User: The target is an S-protein homolog from rosids.

Target sequence: MSPITKTHLLVLAFAIAISPIWCSPSSNSEVFPEFTNWHVYVVNGLNDNQTMSVHCKSKDNDLGIQNLPQGANTTWSFRTNFVHSTLFWCYISKAKAHAALKVFWQDIYLFQKCNWKNCIYTAKDDGVYIKDFPNDCDVFAKKWEDGWR

Starting minibinder: MEAEKKLLKELGEYAEKNFSGKSKKFFFSIYDRTKAAYNDPAVRQLYREAYEDEKEDVEEANEDQGNDFKAETPEEVMRKTLRFLQDLVEKR

Computed backbone of the complex, before any changes:
């Protein structure tokens, strides 16, 4: 059950009333707008055994700092079952660089890329990418900024 | 708003004639809510309430890390969804 209060009824209703047009298990379920389950993954795809620090939050949840060795990920799940905003943002850092980005928000193109279930972000040496499931490719999402903010 | 309503009507007419099965159901689930937003002030008020809520979340995120994220206005969300429907038609 979502720990988020019932203050945000039906905001995502327009987005969660969308039935997927492909054969993915999450895409084929008849979606009640209030009960869509989402997963976000942040993957360390850096080369050369680089470690990556990831700190993700929402208004109601601080997921804590995760120190990821090469190839590891951090992931969490949540429901968007009311008309209200759900925003997760992450601060990702590697040696002398950082990226701060939204990783989940109310955006129908984001939902399409995530195949209405799994938003997969991969940090690579040249930037942070999101998987575009319909096109089976990684799409550039955020460049690295020098230093720490 | 009249140009967007006209486009929306044309997209719906095209999809009714040319989409079937799950693609048609998918299109019209988005279409129906988009149409309601353009035609019904009460629905637009729900979009405005969602925007104010997202704006608070974005402000907290910006204060947290010095970010400059932005919340999309109701009008931006409506236009984005209309464009999404147009993309579905053009990919057909």
């Amino acid at each position: 059950m979502s720990p988020i209060t019932k203050t945000h009824l039906l905001v995502l209703a327009f987005a969660i009333a969308i039935s997927p047009i492909w054969c993915s298990p999450s895409s084929n379920s008849e979606v009640f707008p209030e009960f869509t389950n989402w997963h976000v993954y942040v993957v360390n795809g850096l080369n050369d055994n680089q470690t990556m620090s990831v700190h993700c939050k929402s208004k109601d949840n601080d997921l804590g700092i995760q120190n990821l060795p090469q190839g590891a990920n951090t992931t969490w799940s949540f429901r968007t079952n009311f008309v209200h905003s759900t925003l997760f943002w992450c601060y990702i850092s590697k040696a002398k660089a950082h990226a701060a980005l939204k990783v989940f928000w109310q955006d129908i193109y984001l939902f399409q890329k995530c195949n209405w279930k799994n938003c997969i972000y991969t940090a690579k040496d040249d930037g942070v990418y999101i998987k575009d499931f319909p096109n089976d490719c990684d799409v550039f999402a955020k460049k690295w900024e020098d230093g720490w903010r | 708003m009249e140009a967007e309503k006209k486009l929306l009507k044309e997209l719906g007419e095209y999809a009714e004639k040319n989409f079937s099965g799950k693609s048609k159901k998918f299109f019209f689930s988005i279409y129906d809510r988009t149409k309601a937003a353009y035609n019904d002030p009460a629905v637009r008020q729900l979009y405005r309430e969602a925007y104010e809520d997202e704006k608070e979340d974005v402000e907290e995120a910006n204060e947290d890390q010095g970010n400059d994220f932005k919340a999309e206005t109701p009008e931006e969300v409506m236009r984005k969804t209309l464009r999404f429907l147009q993309d579905l038609v053009e990919k057909r």

Expert: All structures and binding outcomes here are computational predictions, and none comes from an assay.

User: The first trial swaps binder Phe84 to Val, in helix 4. What happens?

Expert: The modelled interface is about as good, so the start remains the working design. Valine keeps the ring's contacts with target Ile108, Tyr109 and Gln112. The binder shifts, losing hydrogen bonds to target Tyr109 and gaining others to Tyr91, which may compensate.

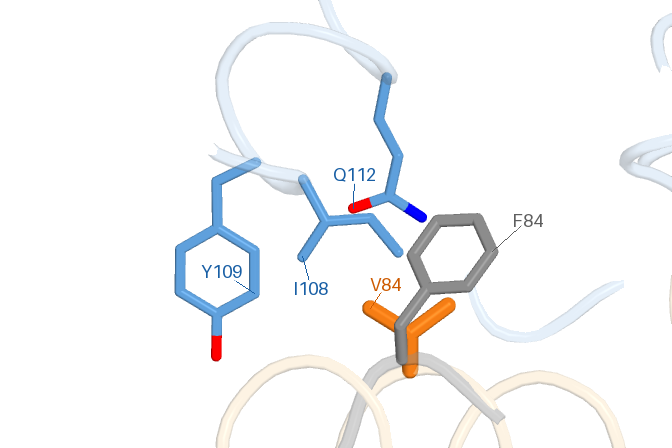
Phe84 to Val, old binder overlaid on the new pose, with the old side chain gray, the new orange, and target Ile108, Tyr109 and Gln112 blue. Each close-up shows one of several predicted models, with close polar atoms joined by dashes; some don't hold up in repeat predictions, and the text doesn't count them.

User: What about Asp53 to Lys, in helix 3?

Expert: It scores above the start and becomes the working design. Lysine keeps the hydrogen bond to target Ser85's backbone, though packing there is lost, as are binder Asp57's bond to Ser85 and binder Phe69's contact with target Trp89. These losses don't explain the gain; easing the crowding of negative charge on this helix might.

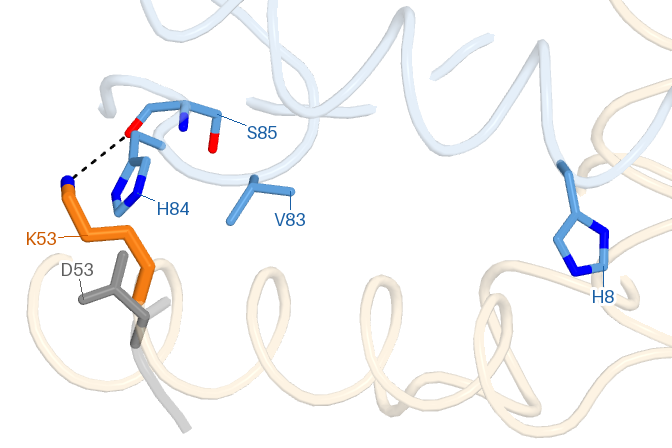
Asp53 to Lys, with target His8, Val83, His84 and Ser85.

User: And Lys80 to Ile, in helix 4?

Expert: The modelled interface deteriorates, so Lys80 stays. Lysine lies against target Tyr109 and forms a salt bridge with Asp107. In the repositioned binder, isoleucine reaches only Tyr109, suggesting that the charge pair matters.

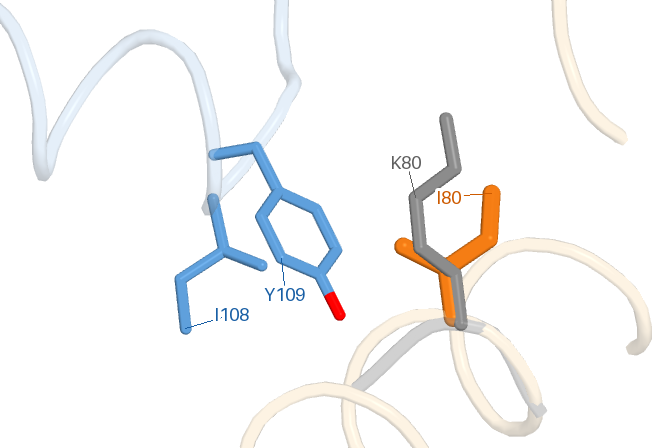
Lys80 to Ile, old binder overlaid on the new pose, with target Ile108 and Tyr109.

User: How does Glu60 to Ala, in helix 3, fare?

Expert: The modelled interface improves, and Ala60 joins Lys53 in the working design. Glutamate touches target Lys59 and Trp89; alanine touches only Lys59. Alanine favors helices, and it may also avoid the cost of partly burying a charge that forms no salt bridge.

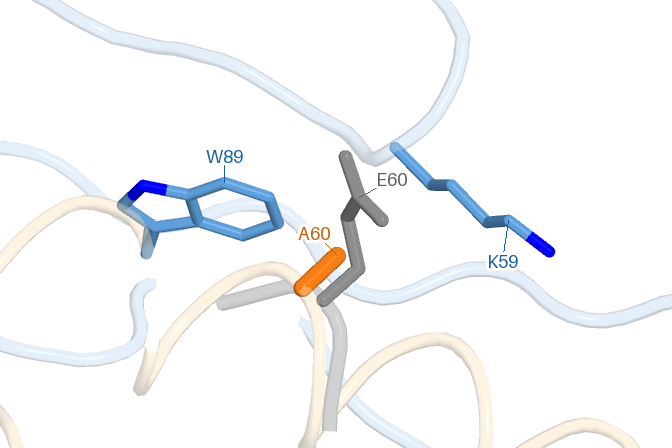
Glu60 to Ala, with target Lys59 and Trp89.

User: One turn away, what does Glu56 to Trp do?

Expert: It scores far below the working design and is dropped. Glutamate forms a salt bridge with target Lys59, whereas with tryptophan the binder cannot be placed reliably. The bulky ring may not fit, but there are no dependable contacts to confirm that.

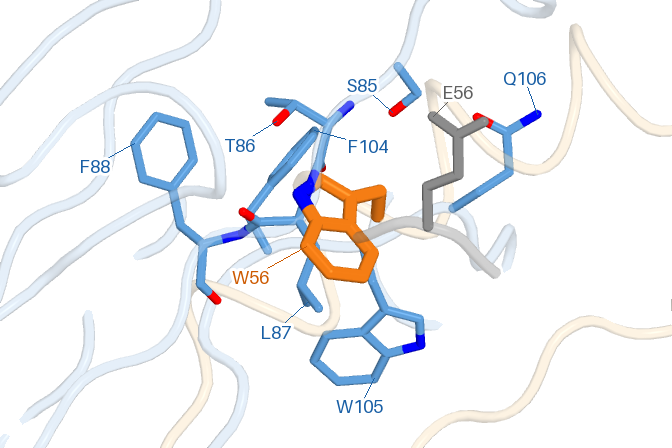
Glu56 to Trp, variant overlaid on the earlier pose, with target Ser85, Thr86, Leu87, Phe88, Phe104, Trp105 and Gln106.

User: And its neighbor, Asp57 to Pro?

Expert: The modelled interface deteriorates sharply, so Asp57 stays. Aspartate rests against target Leu87 and hydrogen-bonds to its backbone, while proline makes no lasting contact. The binder moves, forming some new contacts but losing those of Lys53 and Ala60. Lacking a backbone amide hydrogen, proline probably also distorts helix 3.

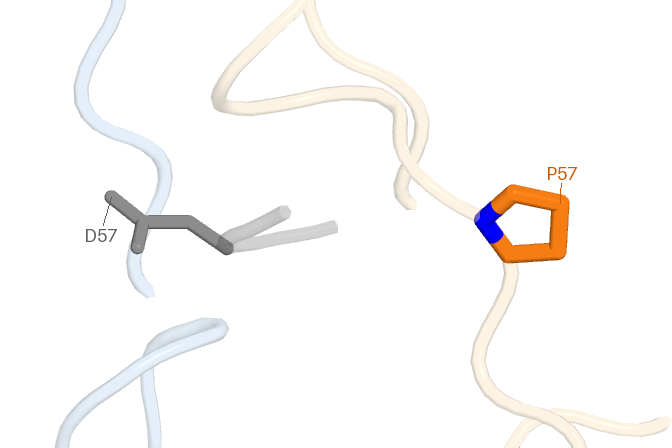
Asp57 to Pro, old binder overlaid on the new pose, with no target residue near enough to draw.

User: What about Phe84 to Tyr, back in helix 4?

Expert: It scores about level, and Phe84 stays. Tyrosine preserves the contacts with target Ile108, Tyr109 and Gln112 and adds a hydrogen bond to Gln112. That bond may only repay the cost of taking the hydroxyl out of water.

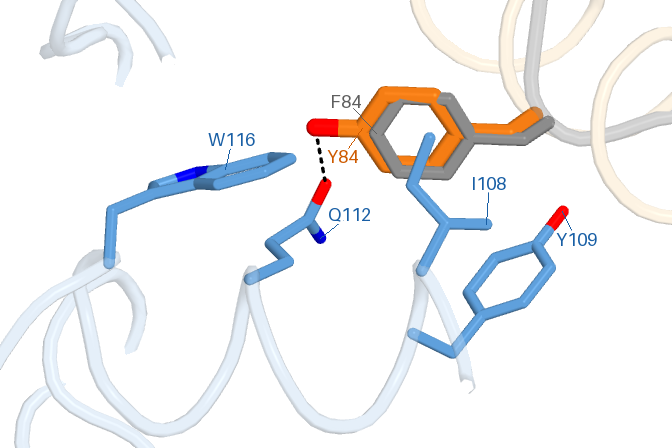
Phe84 to Tyr, with target Ile108, Tyr109, Gln112 and Trp116.

User: What comes of Tyr47 to Glu, in helix 3?

Expert: This trial scores below the working design, which keeps Tyr47. Its ring lies against target Phe82, a nonpolar partner that glutamate fails to engage. Binder Leu46 also loses target Val83, and binder Lys53 its hydrogen bond, so the ring may steady this whole stretch.

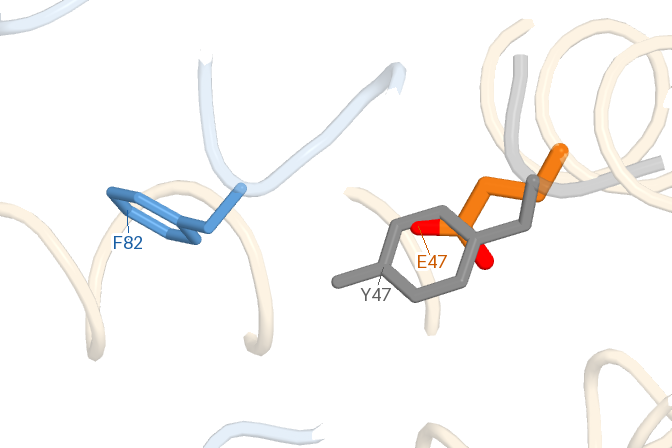
Tyr47 to Glu, with target Phe82.

User: And Glu56 to Asp?

Expert: The modelled interface holds steady, and Glu56 stays. The shorter acid only grazes target Lys59, so the original salt bridge appears to contribute little.

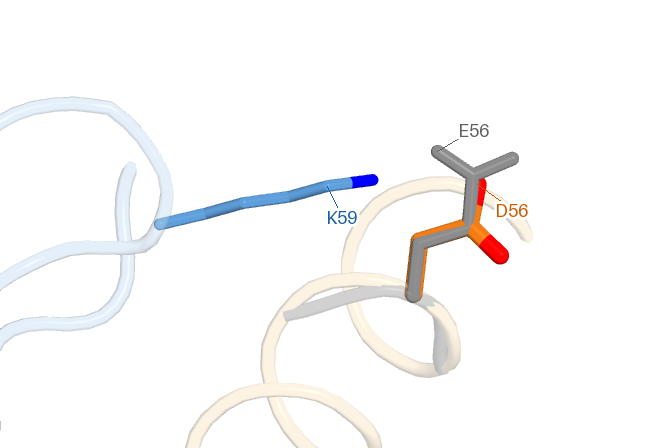
Glu56 to Asp, old binder overlaid on the new pose, with target Lys59.

User: How about Lys25 to Gly, in helix 2?

Expert: It scores much the same and is not kept. Lysine has no lasting target contact and glycine merely brushes target Asn28, consistent with a peripheral position.

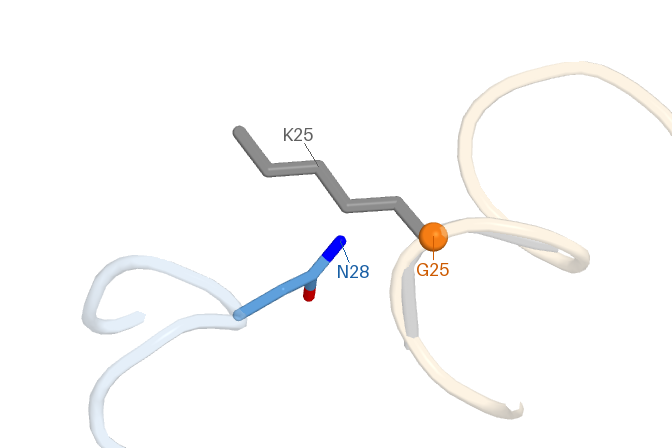
Lys25 to Gly, old binder overlaid on the new pose, with target Asn28.

User: And Lys35 to Glu, in the same helix?

Expert: The result is about even, so Lys35 stays. Neither side chain engages the target consistently. The binder settles differently and its Arg33 leaves target Phe82, at no evident cost.

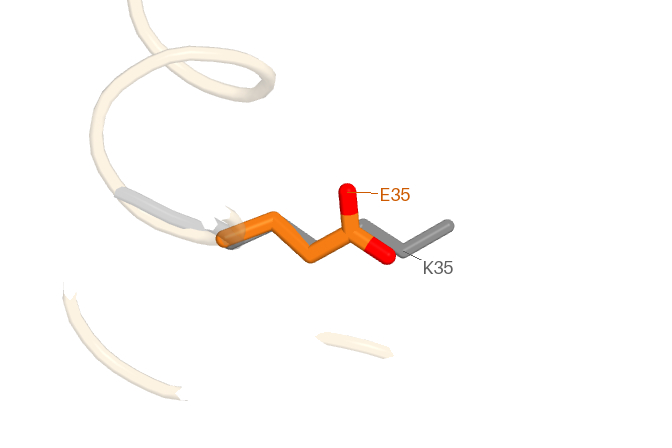
Lys35 to Glu, old binder overlaid on the new pose, with no target residue near enough to draw.

User: What does Phe69 to Tyr do, in the loop after helix 3?

Expert: The modelled interface improves, and Tyr69 enters the working design. Both rings rest on target Leu101 and Lys102. The binder adjusts, so its Glu56 lies against target Lys59 and its Glu72 is no longer close to target Asp107. Less repulsion between those two acids may explain the gain.

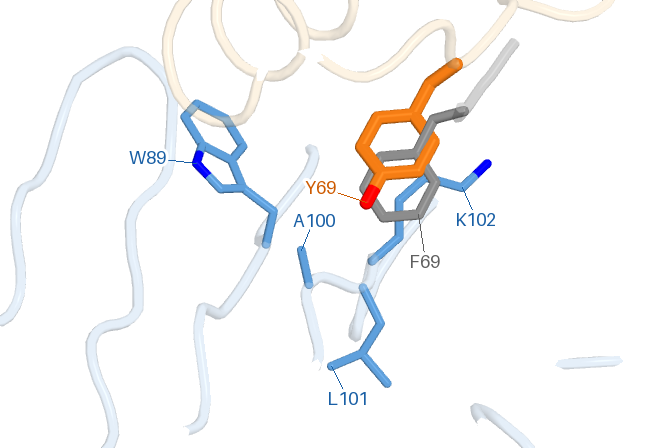
Phe69 to Tyr, with target Trp89, Ala100, Leu101 and Lys102.

User: And Arg83 to Ala, in helix 4?

Expert: It scores on a par with the working design, which keeps Arg83. Arginine only skims target Tyr109, while alanine hydrogen-bonds to it through the binder backbone. The long side chain seems dispensable.

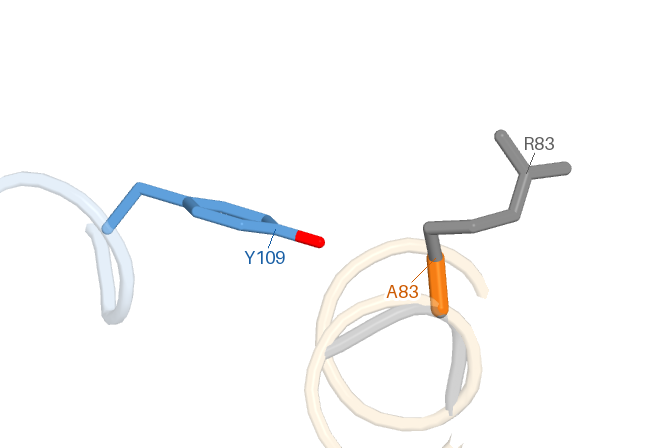
Arg83 to Ala, with target Tyr109.

User: What happens with Asp64 to Tyr, in helix 3?

Expert: The modelled interface deteriorates, and Asp64 stays. Aspartate forms a salt bridge with target Lys57 and a hydrogen bond with Trp89; tyrosine simply leans on Lys57. As the binder moves, its Gln65 loses target Trp89, Cys90 and Ala100. New bonds elsewhere, including a salt bridge from binder Arg33 to target Glu34, apparently cannot compensate.

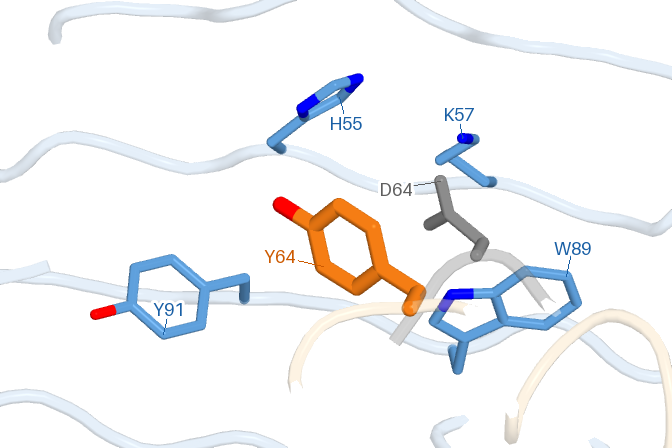
Asp64 to Tyr, with target His55, Lys57, Trp89 and Tyr91.

User: How does Glu56 to Gln fare?

Expert: There is no appreciable change, so Glu56 remains. Both side chains lie against target Lys59. Alongside the aspartate and tryptophan trials, this suggests that modest size or polarity matters more here than charge.

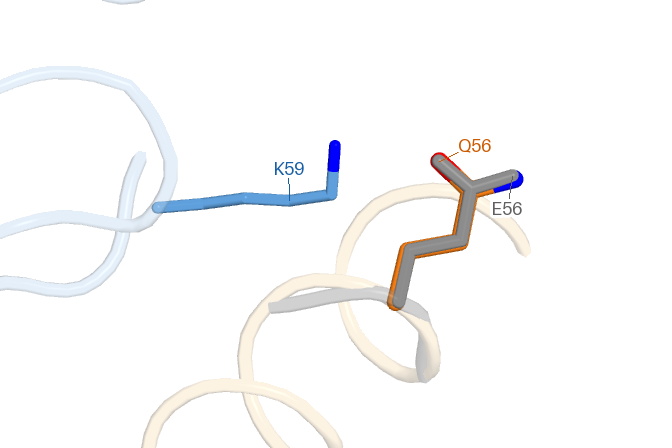
Glu56 to Gln, with target Lys59.

User: And Asp64 to Phe?

Expert: It scores below the working design and is set aside. In a shifted arrangement, the ring touches target His55, Lys57 and Trp89, but makes neither the salt bridge nor the hydrogen bond. As with tyrosine, packing seems a poor substitute for these polar interactions.

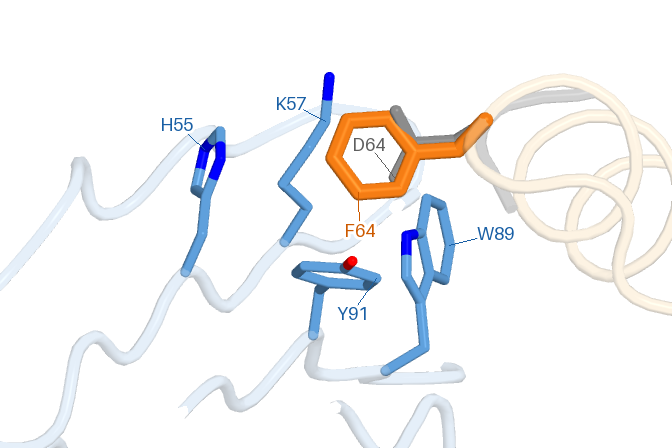
Asp64 to Phe, old binder overlaid on the new pose, with target His55, Lys57, Trp89 and Tyr91.

User: What about Lys25 to Arg, in helix 2?

Expert: The modelled interface is essentially unchanged, and Lys25 stays. Neither positive side chain holds a target contact, which fits the indifference to glycine here.

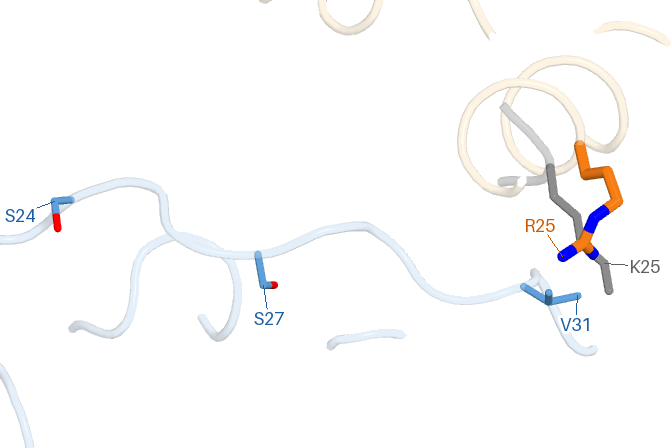
Lys25 to Arg, with target Ser24, Ser27 and Val31.

User: Which design is best overall?

Expert: The one combining Asp53 to Lys, Glu60 to Ala and Phe69 to Tyr. It scores far above the start, with a confidently predicted interface.

Its sequence: MEAEKKLLKELGEYAEKNFSGKSKKFFFSIYDRTKAAYNDPAVRQLYREAYEKEKEDVEAANEDQGNDYKAETPEEVMRKTLRFLQDLVEKR

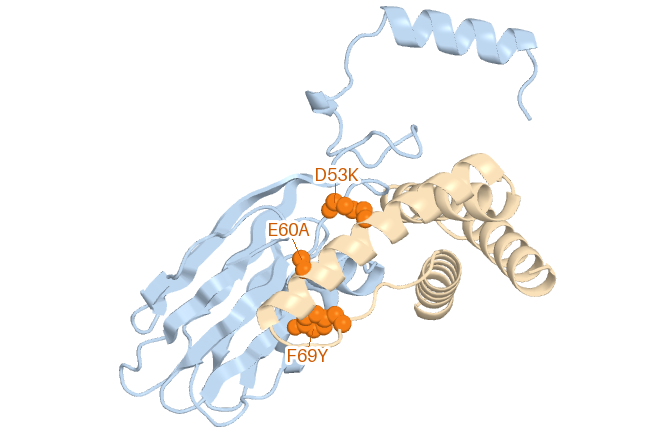
The whole final complex, target pale blue and binder pale orange, with side chains that differ from the start as orange spheres.

User: What does this target want from a binder?

Expert: The predictions favor matched charges at two sites: binder Asp64 facing target Lys57 and Trp89, and binder Lys80 facing target Asp107. They also favor an aromatic ring at binder position 47 against target Phe82, and binder Asp57 against target Leu87. Along helix 3, lysine at 53 and a small alanine at 60 are preferred to acids, and in the following loop tyrosine at 69 is preferred to phenylalanine.

Binder position 84 covers target Ile108, Tyr109 and Gln112, and accepts valine or either tested ring. Binder Phe26, Ile30, Leu46 and Ala61 add nonpolar contacts, and Gln65 and Asp87 add hydrogen bonds, though no swap tests them. Binder positions 25, 35 and 83 are indifferent to the swaps tried, while 56 accepts modest polar side chains.

The predictions argue against aromatic rings at 64, isoleucine at 80 and glutamate at 47, and most strongly against tryptophan at 56 or proline at 57.